The target was a SWIM-type domain-containing protein from Culicinae mosquitoes, possibly a single domain of the full protein. Its binding site comprised an exposed strand edge, a largely nonpolar surface beside it, and nearby loop and helix residues.

Target sequence: MEKVSVSLGQVLDYVGDSVRPLREGQNVFDSGHIVCIGYNQKTPDYLRLAAYVLQSSHPSDIPHELELKIGTDYRKWLLKCSCKAGTARCKHIVACLLHLCQ

The starting design was a 91-residue minibinder: MRIRVEKLSQTLRVDENGRLFYAYRYRILLSEPDLELIVRIAYGLHAEFTNRGFTPRMFFALARELEVEVKVPYEDRDVDVEAIILRIVNQ

Backbone model:
């Protein structure tokens, strides 16, 4: 399986000055709530990933589904989560980005 | 649907606290693409491994392949990881 690579520097650039999403994302990652991450499409310019993350308060519910379109320029990333926060640098998105750094 | 389970490796390693663990790696292959099935298998494995105190990490590719890595504490080395995977896969 080809590895997806995201640098910590790209994650920090994506998050910017907002410390809370980084802290909360780290907590989601450390809690082991990411079920799996993978891709259904790969092109020379980007990866289209899907990820499934447990709901923190009720993990038996349907996992949050994330769509991550990732290329070399973090400013062109398109990142979505099915949670109520949606696309605005939510903790589940950040958790998945941190996972991809590993 | 035909599902194949392939063991890739089992390595004894030491964590940052000096504790021994086994890192198992498996590949689960579907004979045809089925993302829903991949996710259901991953969800079941995640629940089963985390309930036992193991640390799973799973990646999928092209809705046909799920790579499973699971870290198992040395004191749990007698647990048959492959049997767990086969049971979940065959649900």
């Amino acid at each position: 399986m080809e590895k997806v690579s995201v640098s910590l520097g790209q994650v920090l650039d994506y998050v910017g000055d907002s410390v809370r999403p980084l802290r909360e994302g780290q907590n989601v990652f450390d809690s082991g709530h990411i079920v799996c991450i993978g891709y259904n499409q790969k092109t020379p310019d980007y990866l289209r990933l899907a990820a499934y993350v447990l709901q923190s308060s009720h993990p038996s519910d349907i996992p949050h589904e994330l769509e991550l379109k990732i290329g070399t320029d973090y400013r062109k990333w398109l990142l979505k989560c099915s949670c109520k926060a949606g696309t605005a640098r939510c903790k589940h998105i950040v958790a998945c980005l941190l996972h991809l750094c590993q | 649907m035909r599902i194949r389970v392939e063991k890739l490796s089992q390595t004894l390693r030491v964590d940052e606290n000096g504790r021994l663990f086994y890192a198992y790696r498996y590949r689960i292959l579907l004979s045809e693409p089925d993302l829903e099935l991949i996710v259901r298998i991953a969800y079941g494995l995640h629940a089963e491994f985390t309930n036992r105190g193991f640390t799973p990490r799973m990646f999928f590719a092209l809705a046909r392949e799920l790579e499973v890595e699971v870290k198992v504490p040395y004191e749990d080395r007698d647990v048959d990881v492959e049997a767990i995977i086969l049971r979940i896969v065959n649900q």

All structures and binding effects here are model predictions, and experiments might show something different.

In the starting model, the binder's third strand paired with the target's strand, with backbone hydrogen bonds running from binder M58, F60 and L62 to target I37 and Y39. The binder's first helix laid V39, A42, Y43 and H46 across target V35, C36, Y52 and L54. Each trial mutated the best design so far, called the reference, and was compared with it.

## Trial 1: F60N

Consider F60N: predicted affinity fell far below that of the reference. From the binder's third strand, F60 had contacted target C36, I37, G38, Y39, A50 and Y52. With asparagine, the binder could not be placed reliably. A small polar amide was probably a poor substitute for a ring covering so much nonpolar surface, and F60 stayed.

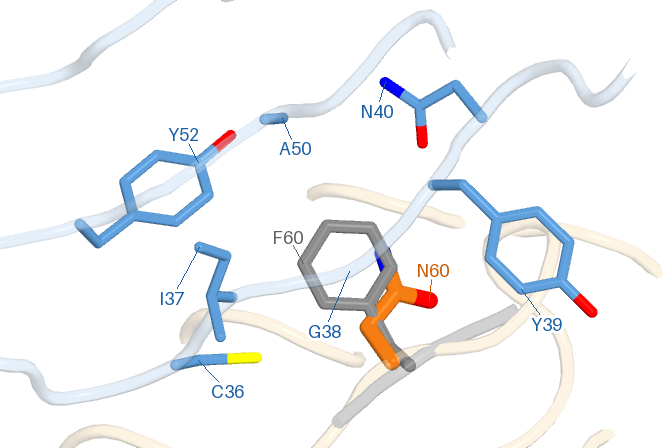
F60N near target C36, G38, A50 and Y52, with the old side chain gray, the new one orange and target residues blue. Dashes in these pictures mark polar contacts in a single prediction; a bond that most other predictions lack is treated as absent in the text.

## Trial 2: A42W+R57T

A42W+R57T made the design a far poorer predicted binder and was discarded. Binder A42 had rested against target C36, while binder R57 hydrogen-bonded to the backbone and side chain of target H99. No dependable complex emerged. Tryptophan may have crowded the helix contact, and threonine may have been too short to reach H99, but the trial could not separate these effects.

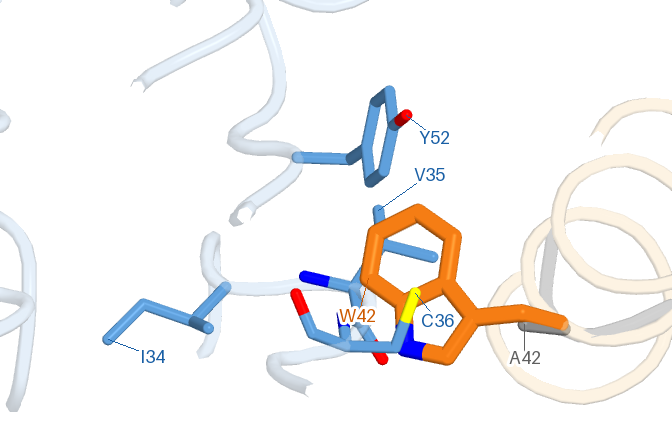
A42W laid onto the earlier design's pose, beside target I34, V35, C36 and Y52.

## Trial 3: E67V

E67V appeared to leave predicted binding about the same and was not retained. On the binder's fourth strand, E67 had touched target M1, whereas valine found no steady partner. Binder F60 also stopped packing against target Y39, suggesting that neither contact contributed much.

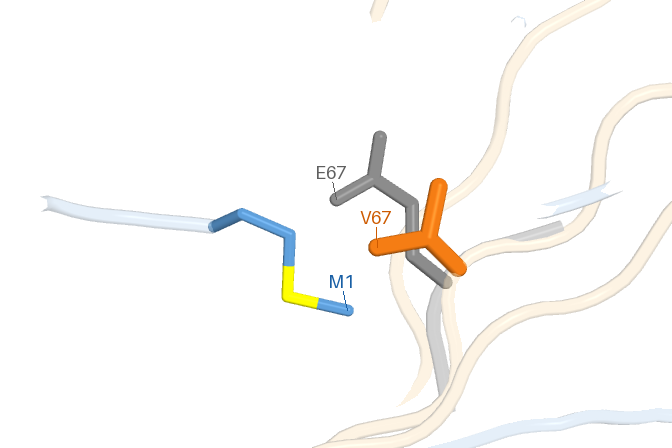
E67V beside target M1.

## Trial 4: A61I+L62E

Variant A61I+L62E was predicted to preserve affinity, so the reference stood. Isoleucine touched target Y39 as alanine had. Glutamate, in the loop after the third strand, gave up leucine's packing against Y39 but kept the backbone hydrogen bond, which needs no particular side chain. Binder M58 also lost contact with target C36. This end of the pairing seemed fairly tolerant.

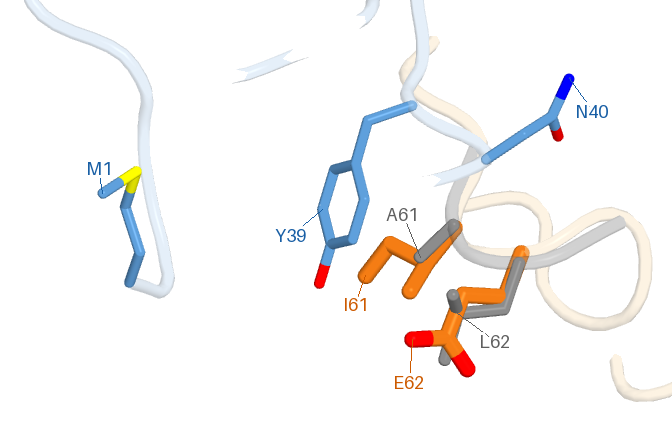
A61I+L62E with target M1, Y39 and N40.

## Trial 5: V39A+E65D

With V39A+E65D, computed affinity was lowered, and the pair was dropped. Alanine on the binder's helix still reached target Y52, but binder F60 no longer lay against target Y39 or Y52. Aspartate lost the glancing contact between binder E65 and target M1. The smaller helix residue may have loosened the nonpolar cluster around Y52, although neither mutation was tested alone.

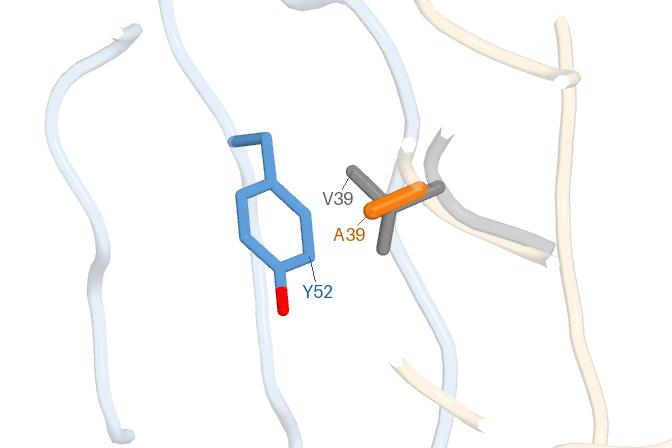
V39A beside target Y52.

## Trial 6: A42I+F60M

Relative to the reference, A42I+F60M gave a much poorer binder in the model and was rejected. Binder A42 and F60 had converged on target C36 from helix and strand, and the variant had no convincing bound arrangement. Added bulk at the first position, loss of the ring at the second, or both could have been responsible.

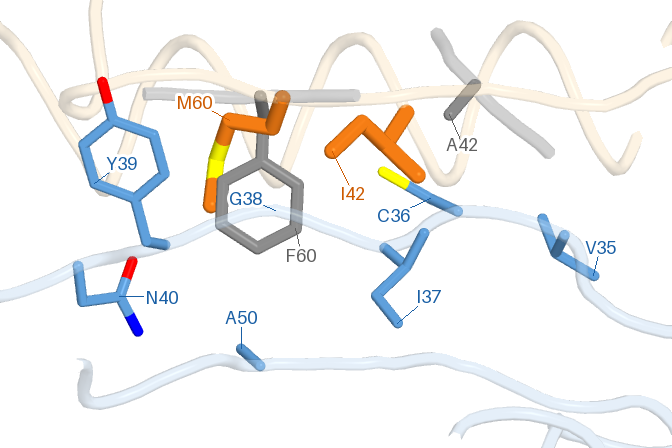
A42I+F60M near target V35, C36, G38 and A50.

## Trial 7: F59W+F60L

F59W+F60L appeared to impair predicted binding severely, so both phenylalanines stayed. Binder F59 had touched target M1 and I37, while F60 extended toward target A50 and Y52. The variant's placement was too uncertain to reveal new contacts. Both replacements were hydrophobic, which suggested that size and shape also mattered along this strand.

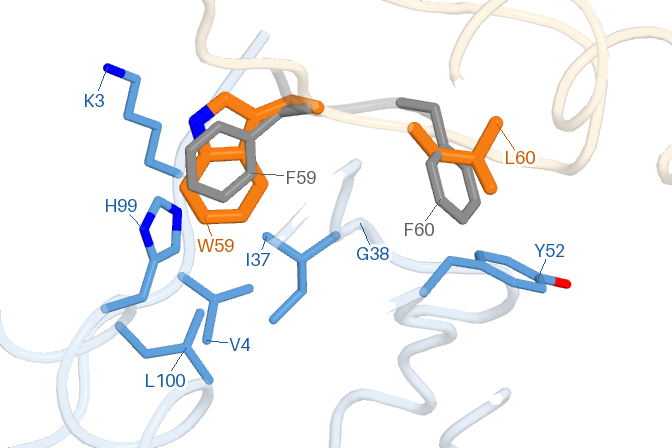
F59W+F60L near target V4, I37, G38, Y52 and H99.

## Trial 8: F60Q

Variant F60Q was predicted to lower affinity greatly and was set aside. Glutamine preserved the strand pairing and added hydrogen bonds to target N40 and the backbone of Y39. Its packing, however, shrank to target C36 and G38. Elsewhere, binder F59 gained target V4 and binder M58 lost target C36. Polar groups must shed water to bond at an interface, so the new bonds probably could not repay the lost nonpolar burial.

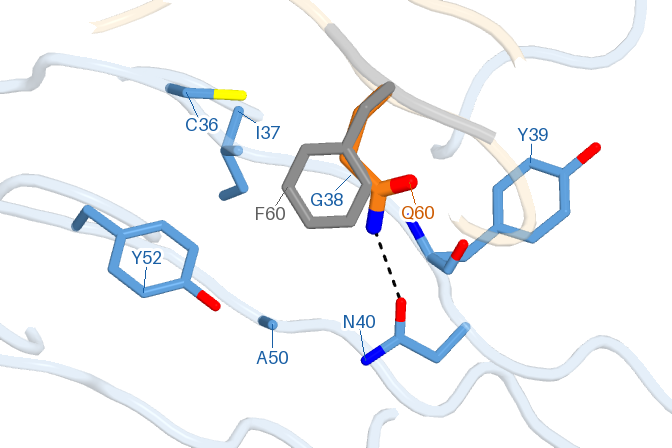
F60Q with target C36, G38, Y39, N40 and Y52.

## Trial 9: A42V+Y43I

Consider A42V+Y43I: modelled affinity dropped sharply, and neither mutation was kept. Binder A42 had faced target C36, while Y43 lay against target V35, L54 and P63 and hydrogen-bonded to the backbone of P59. No trustworthy pose remained. Valine and isoleucine branch close to the backbone, which might have strained the helix or spoiled its fit, though the blame could not be divided.

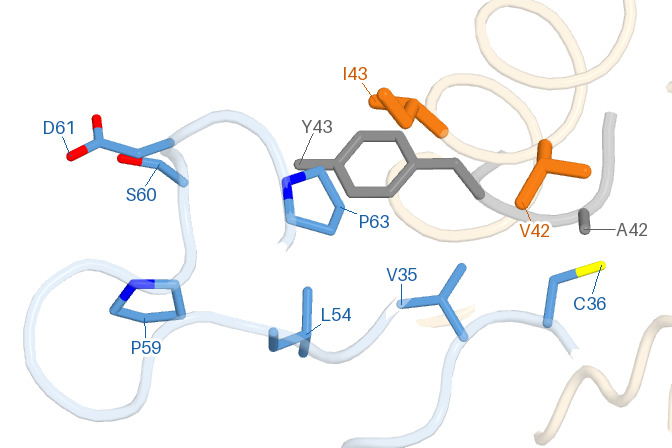
A42V+Y43I near target V35, C36, L54, P59 and P63.

## Trial 10: Y43F

Y43F made a roughly equivalent predicted binder and was not carried forward. Removing the hydroxyl removed the hydrogen bond to target P59. The ring still met target V35 and P63 but exchanged L54 for Y52, and binder F60 lost its packing against target Y39. The tyrosine's hydrogen bond therefore seemed dispensable.

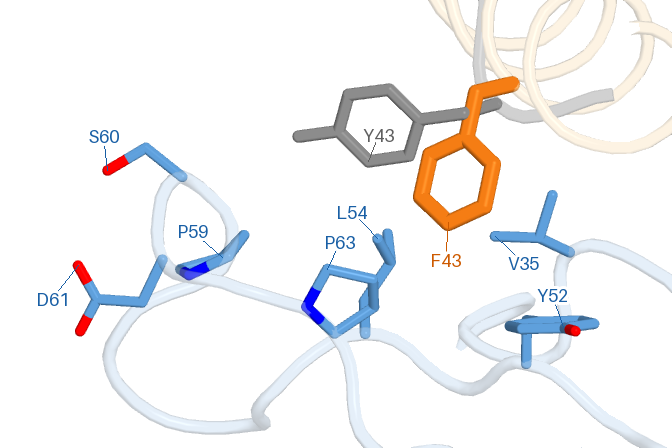
Y43F among target V35, Y52, L54, P59 and P63.

## Trial 11: Y43M

Y43M appeared to improve predicted binding, and this variant became the reference. Methionine kept the contacts with target V35, L54 and P63 while giving up the hydrogen bond to P59. It gained no new partner, so the contacts alone did not explain the improvement. A flexible nonpolar chain may have settled into this patch more comfortably than either rigid ring.

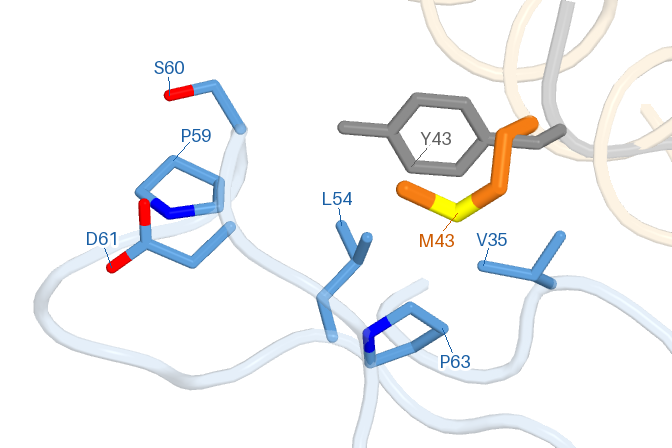
Y43M among target V35, L54, P59 and P63.

## Trial 12: D78G

Variant D78G was computed to be affinity-preserving and was not adopted. Neither aspartate nor glycine in this binder loop made lasting contact with the target, consistent with the lack of effect.

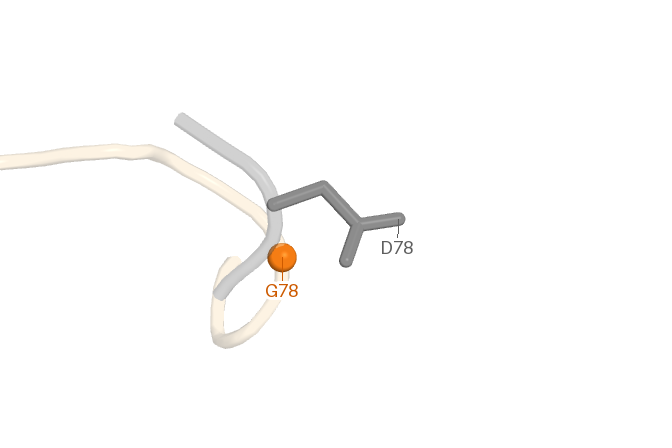
D78G, with no target residue close enough to be drawn.

## Trial 13: V39I+M43Y

With V39I+M43Y, predicted affinity fell below that of the reference, which stayed in place. Isoleucine met target Y52 as valine had. The restored tyrosine touched target V35 and P63 but lacked methionine's contact with L54, while binder E65 gained target M1. Given trial 11, undoing the methionine was the likelier cause.

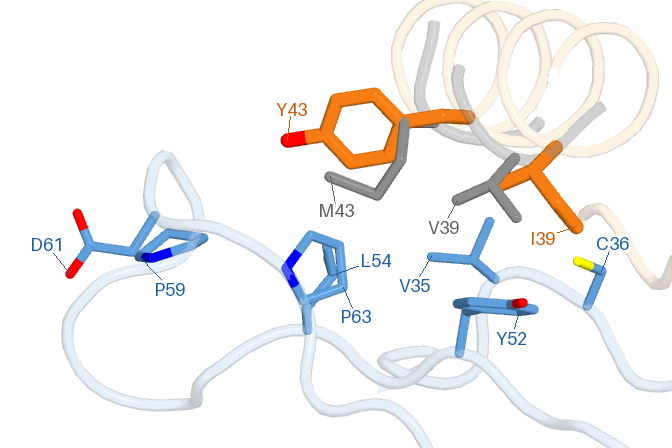
V39I+M43Y near target V35, Y52, L54 and P63.

## Trial 14: M43R

Relative to the reference, M43R made a poorer predicted binder and was rejected. Arginine hydrogen-bonded to the backbone of target D61 and still touched P63, but left V35 and L54. Also lost were binder R57's hydrogen bond to the target H99 side chain and the packing of binder L35 and F60 against target N40 and Y39, respectively. A charged tip seemed ill suited to the nonpolar patch that methionine had covered.

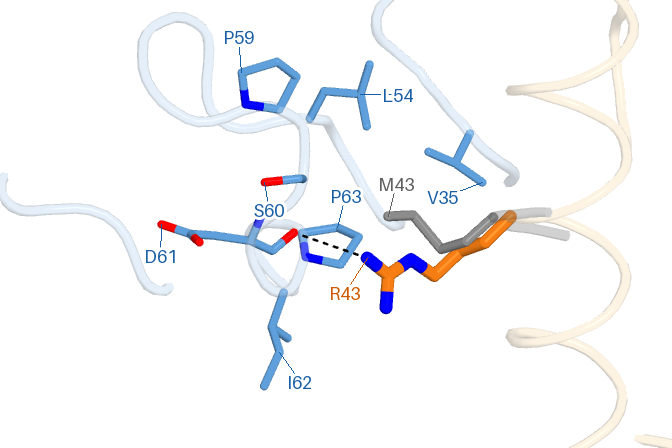
M43R with target V35, L54, D61 and P63.

## Trial 15: F60M

F60M appeared to impair modelled binding greatly, so F60 remained. Methionine kept the backbone pairing and reached target C36, I37, A50 and Y52, but no longer lay over G38 or Y39. Binder T55 and M58 gained target G32 and V35, respectively, while binder L35 lost target N40. With so much contact preserved, the large penalty suggested that a flat ring covered the surface over G38, which has no side chain, better than a slender chain could.

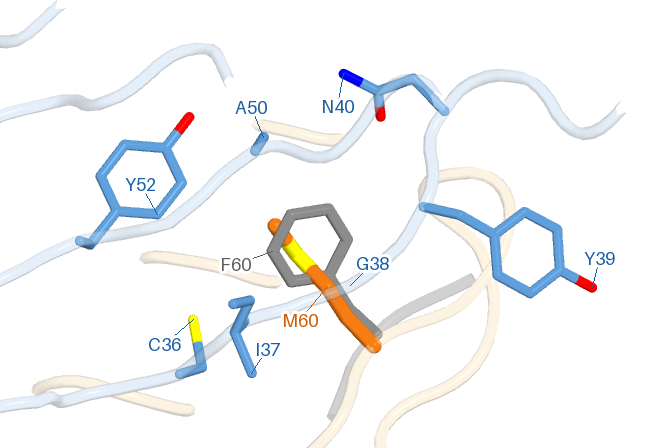
F60M with target C36, I37, G38, A50 and Y52.

## Trial 16: V39I

Variant V39I was predicted to leave affinity about unchanged and was not kept. Either side chain rested against target Y52, so the extra carbon seemed to fit without adding anything. This supported M43Y as the source of the decline in trial 13.

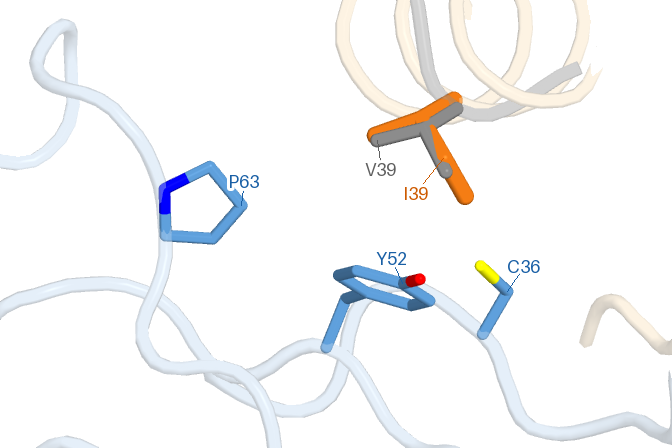
V39I near target C36, Y52 and P63.

## Trial 17: M58W

Consider M58W: expected affinity was far lower than the reference's, and the mutation was dropped. Binder M58 had leaned on target C36 while its backbone bonded to I37. The variant could not be positioned with confidence. The bulky indole plausibly lacked room and kept the strands from pairing.

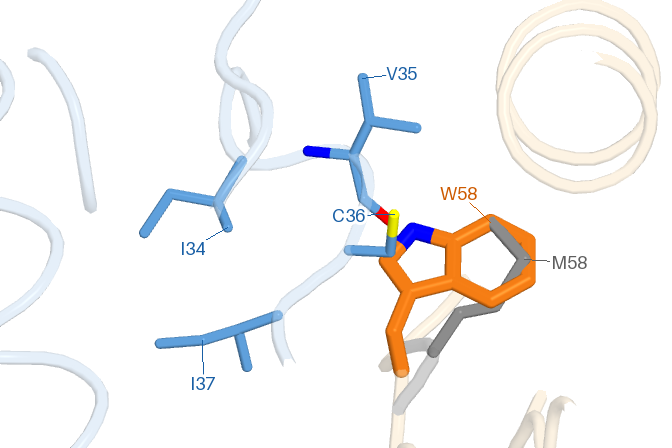
M58W laid onto the earlier design's pose, beside target I34, V35, C36 and I37.

## Trial 18: N17R+F59D

N17R+F59D made a better predicted binder, which became the reference. On the third strand, aspartate traded phenylalanine's contact with target I37 for a hydrogen bond to target H99, whose imidazole is a natural partner for a carboxylate. Binder A61 and E65 gained target M1, while binder L35 and F60 stopped packing against target N40 and Y39, respectively.

Binder loop position 17 had no steady target contact before or after. F59D was thus the more plausible contributor, but it was never isolated, and N17R could have acted through the binder's charge or fold.

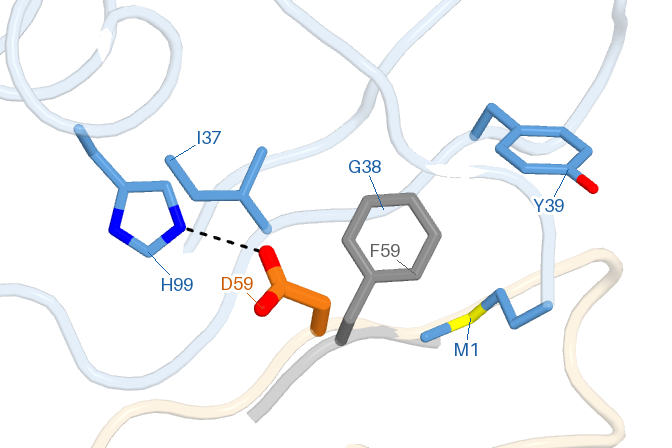
F59D near target M1, I37 and H99.

## Trial 19: A42I

A42I appeared to weaken predicted binding drastically and was discarded. Alanine's methyl group had sat against target C36, and isoleucine left no reliable complex. The helix probably approached too closely here to admit a larger residue, an inference that also fitted the earlier pairs containing A42W, A42I and A42V.

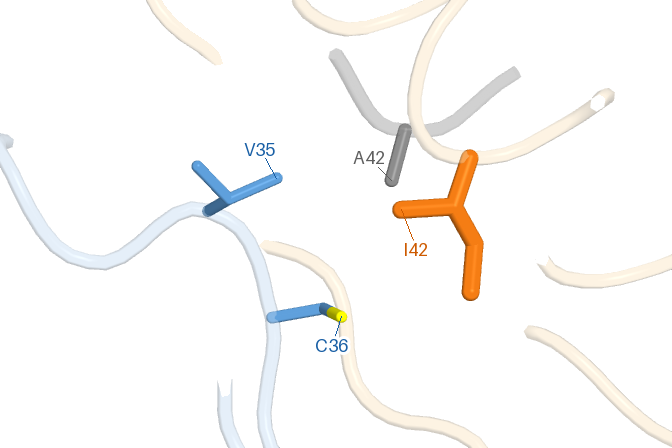
A42I beside target V35 and C36.

## The final design and what the target wants

The best design, from trial 18, carried N17R+Y43M+F59D. It had a confidently modelled interface and was predicted to bind far better than the start.

Final sequence: MRIRVEKLSQTLRVDERGRLFYAYRYRILLSEPDLELIVRIAMGLHAEFTNRGFTPRMDFALARELEVEVKVPYEDRDVDVEAIILRIVNQ

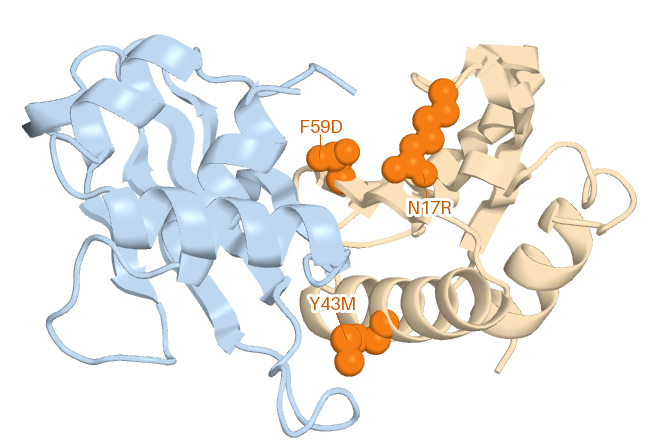
The final complex, with the target pale blue, the binder pale orange and the side chains changed by N17R+Y43M+F59D as orange spheres.

The predictions favored a binder strand whose backbone paired with target I37 and Y39 through positions 58, 60 and 62, with phenylalanine at 60 covering target C36, G38, A50 and Y52. Methionine suited binder position 58. Beside it, R57 and D59 offered hydrogen bonds to target H99, although the aspartate was only tested together with N17R.

On the binder's helix, the models favored valine or isoleucine at 39 against target Y52, a small alanine at 42 against C36, and a flexible, nonpolar methionine at 43 against V35, L54 and P63. Binder H46 bonded to the backbone of target G32 but was never varied, while binder positions 61, 62, 67 and 78 tolerated the changes tried.

The predictions argued against replacing binder F60, adding bulk at 42 or 58, or placing arginine at 43. On the target's nonpolar surface, they favored a well-fitting hydrophobic side chain over one that gave up packing for new hydrogen bonds.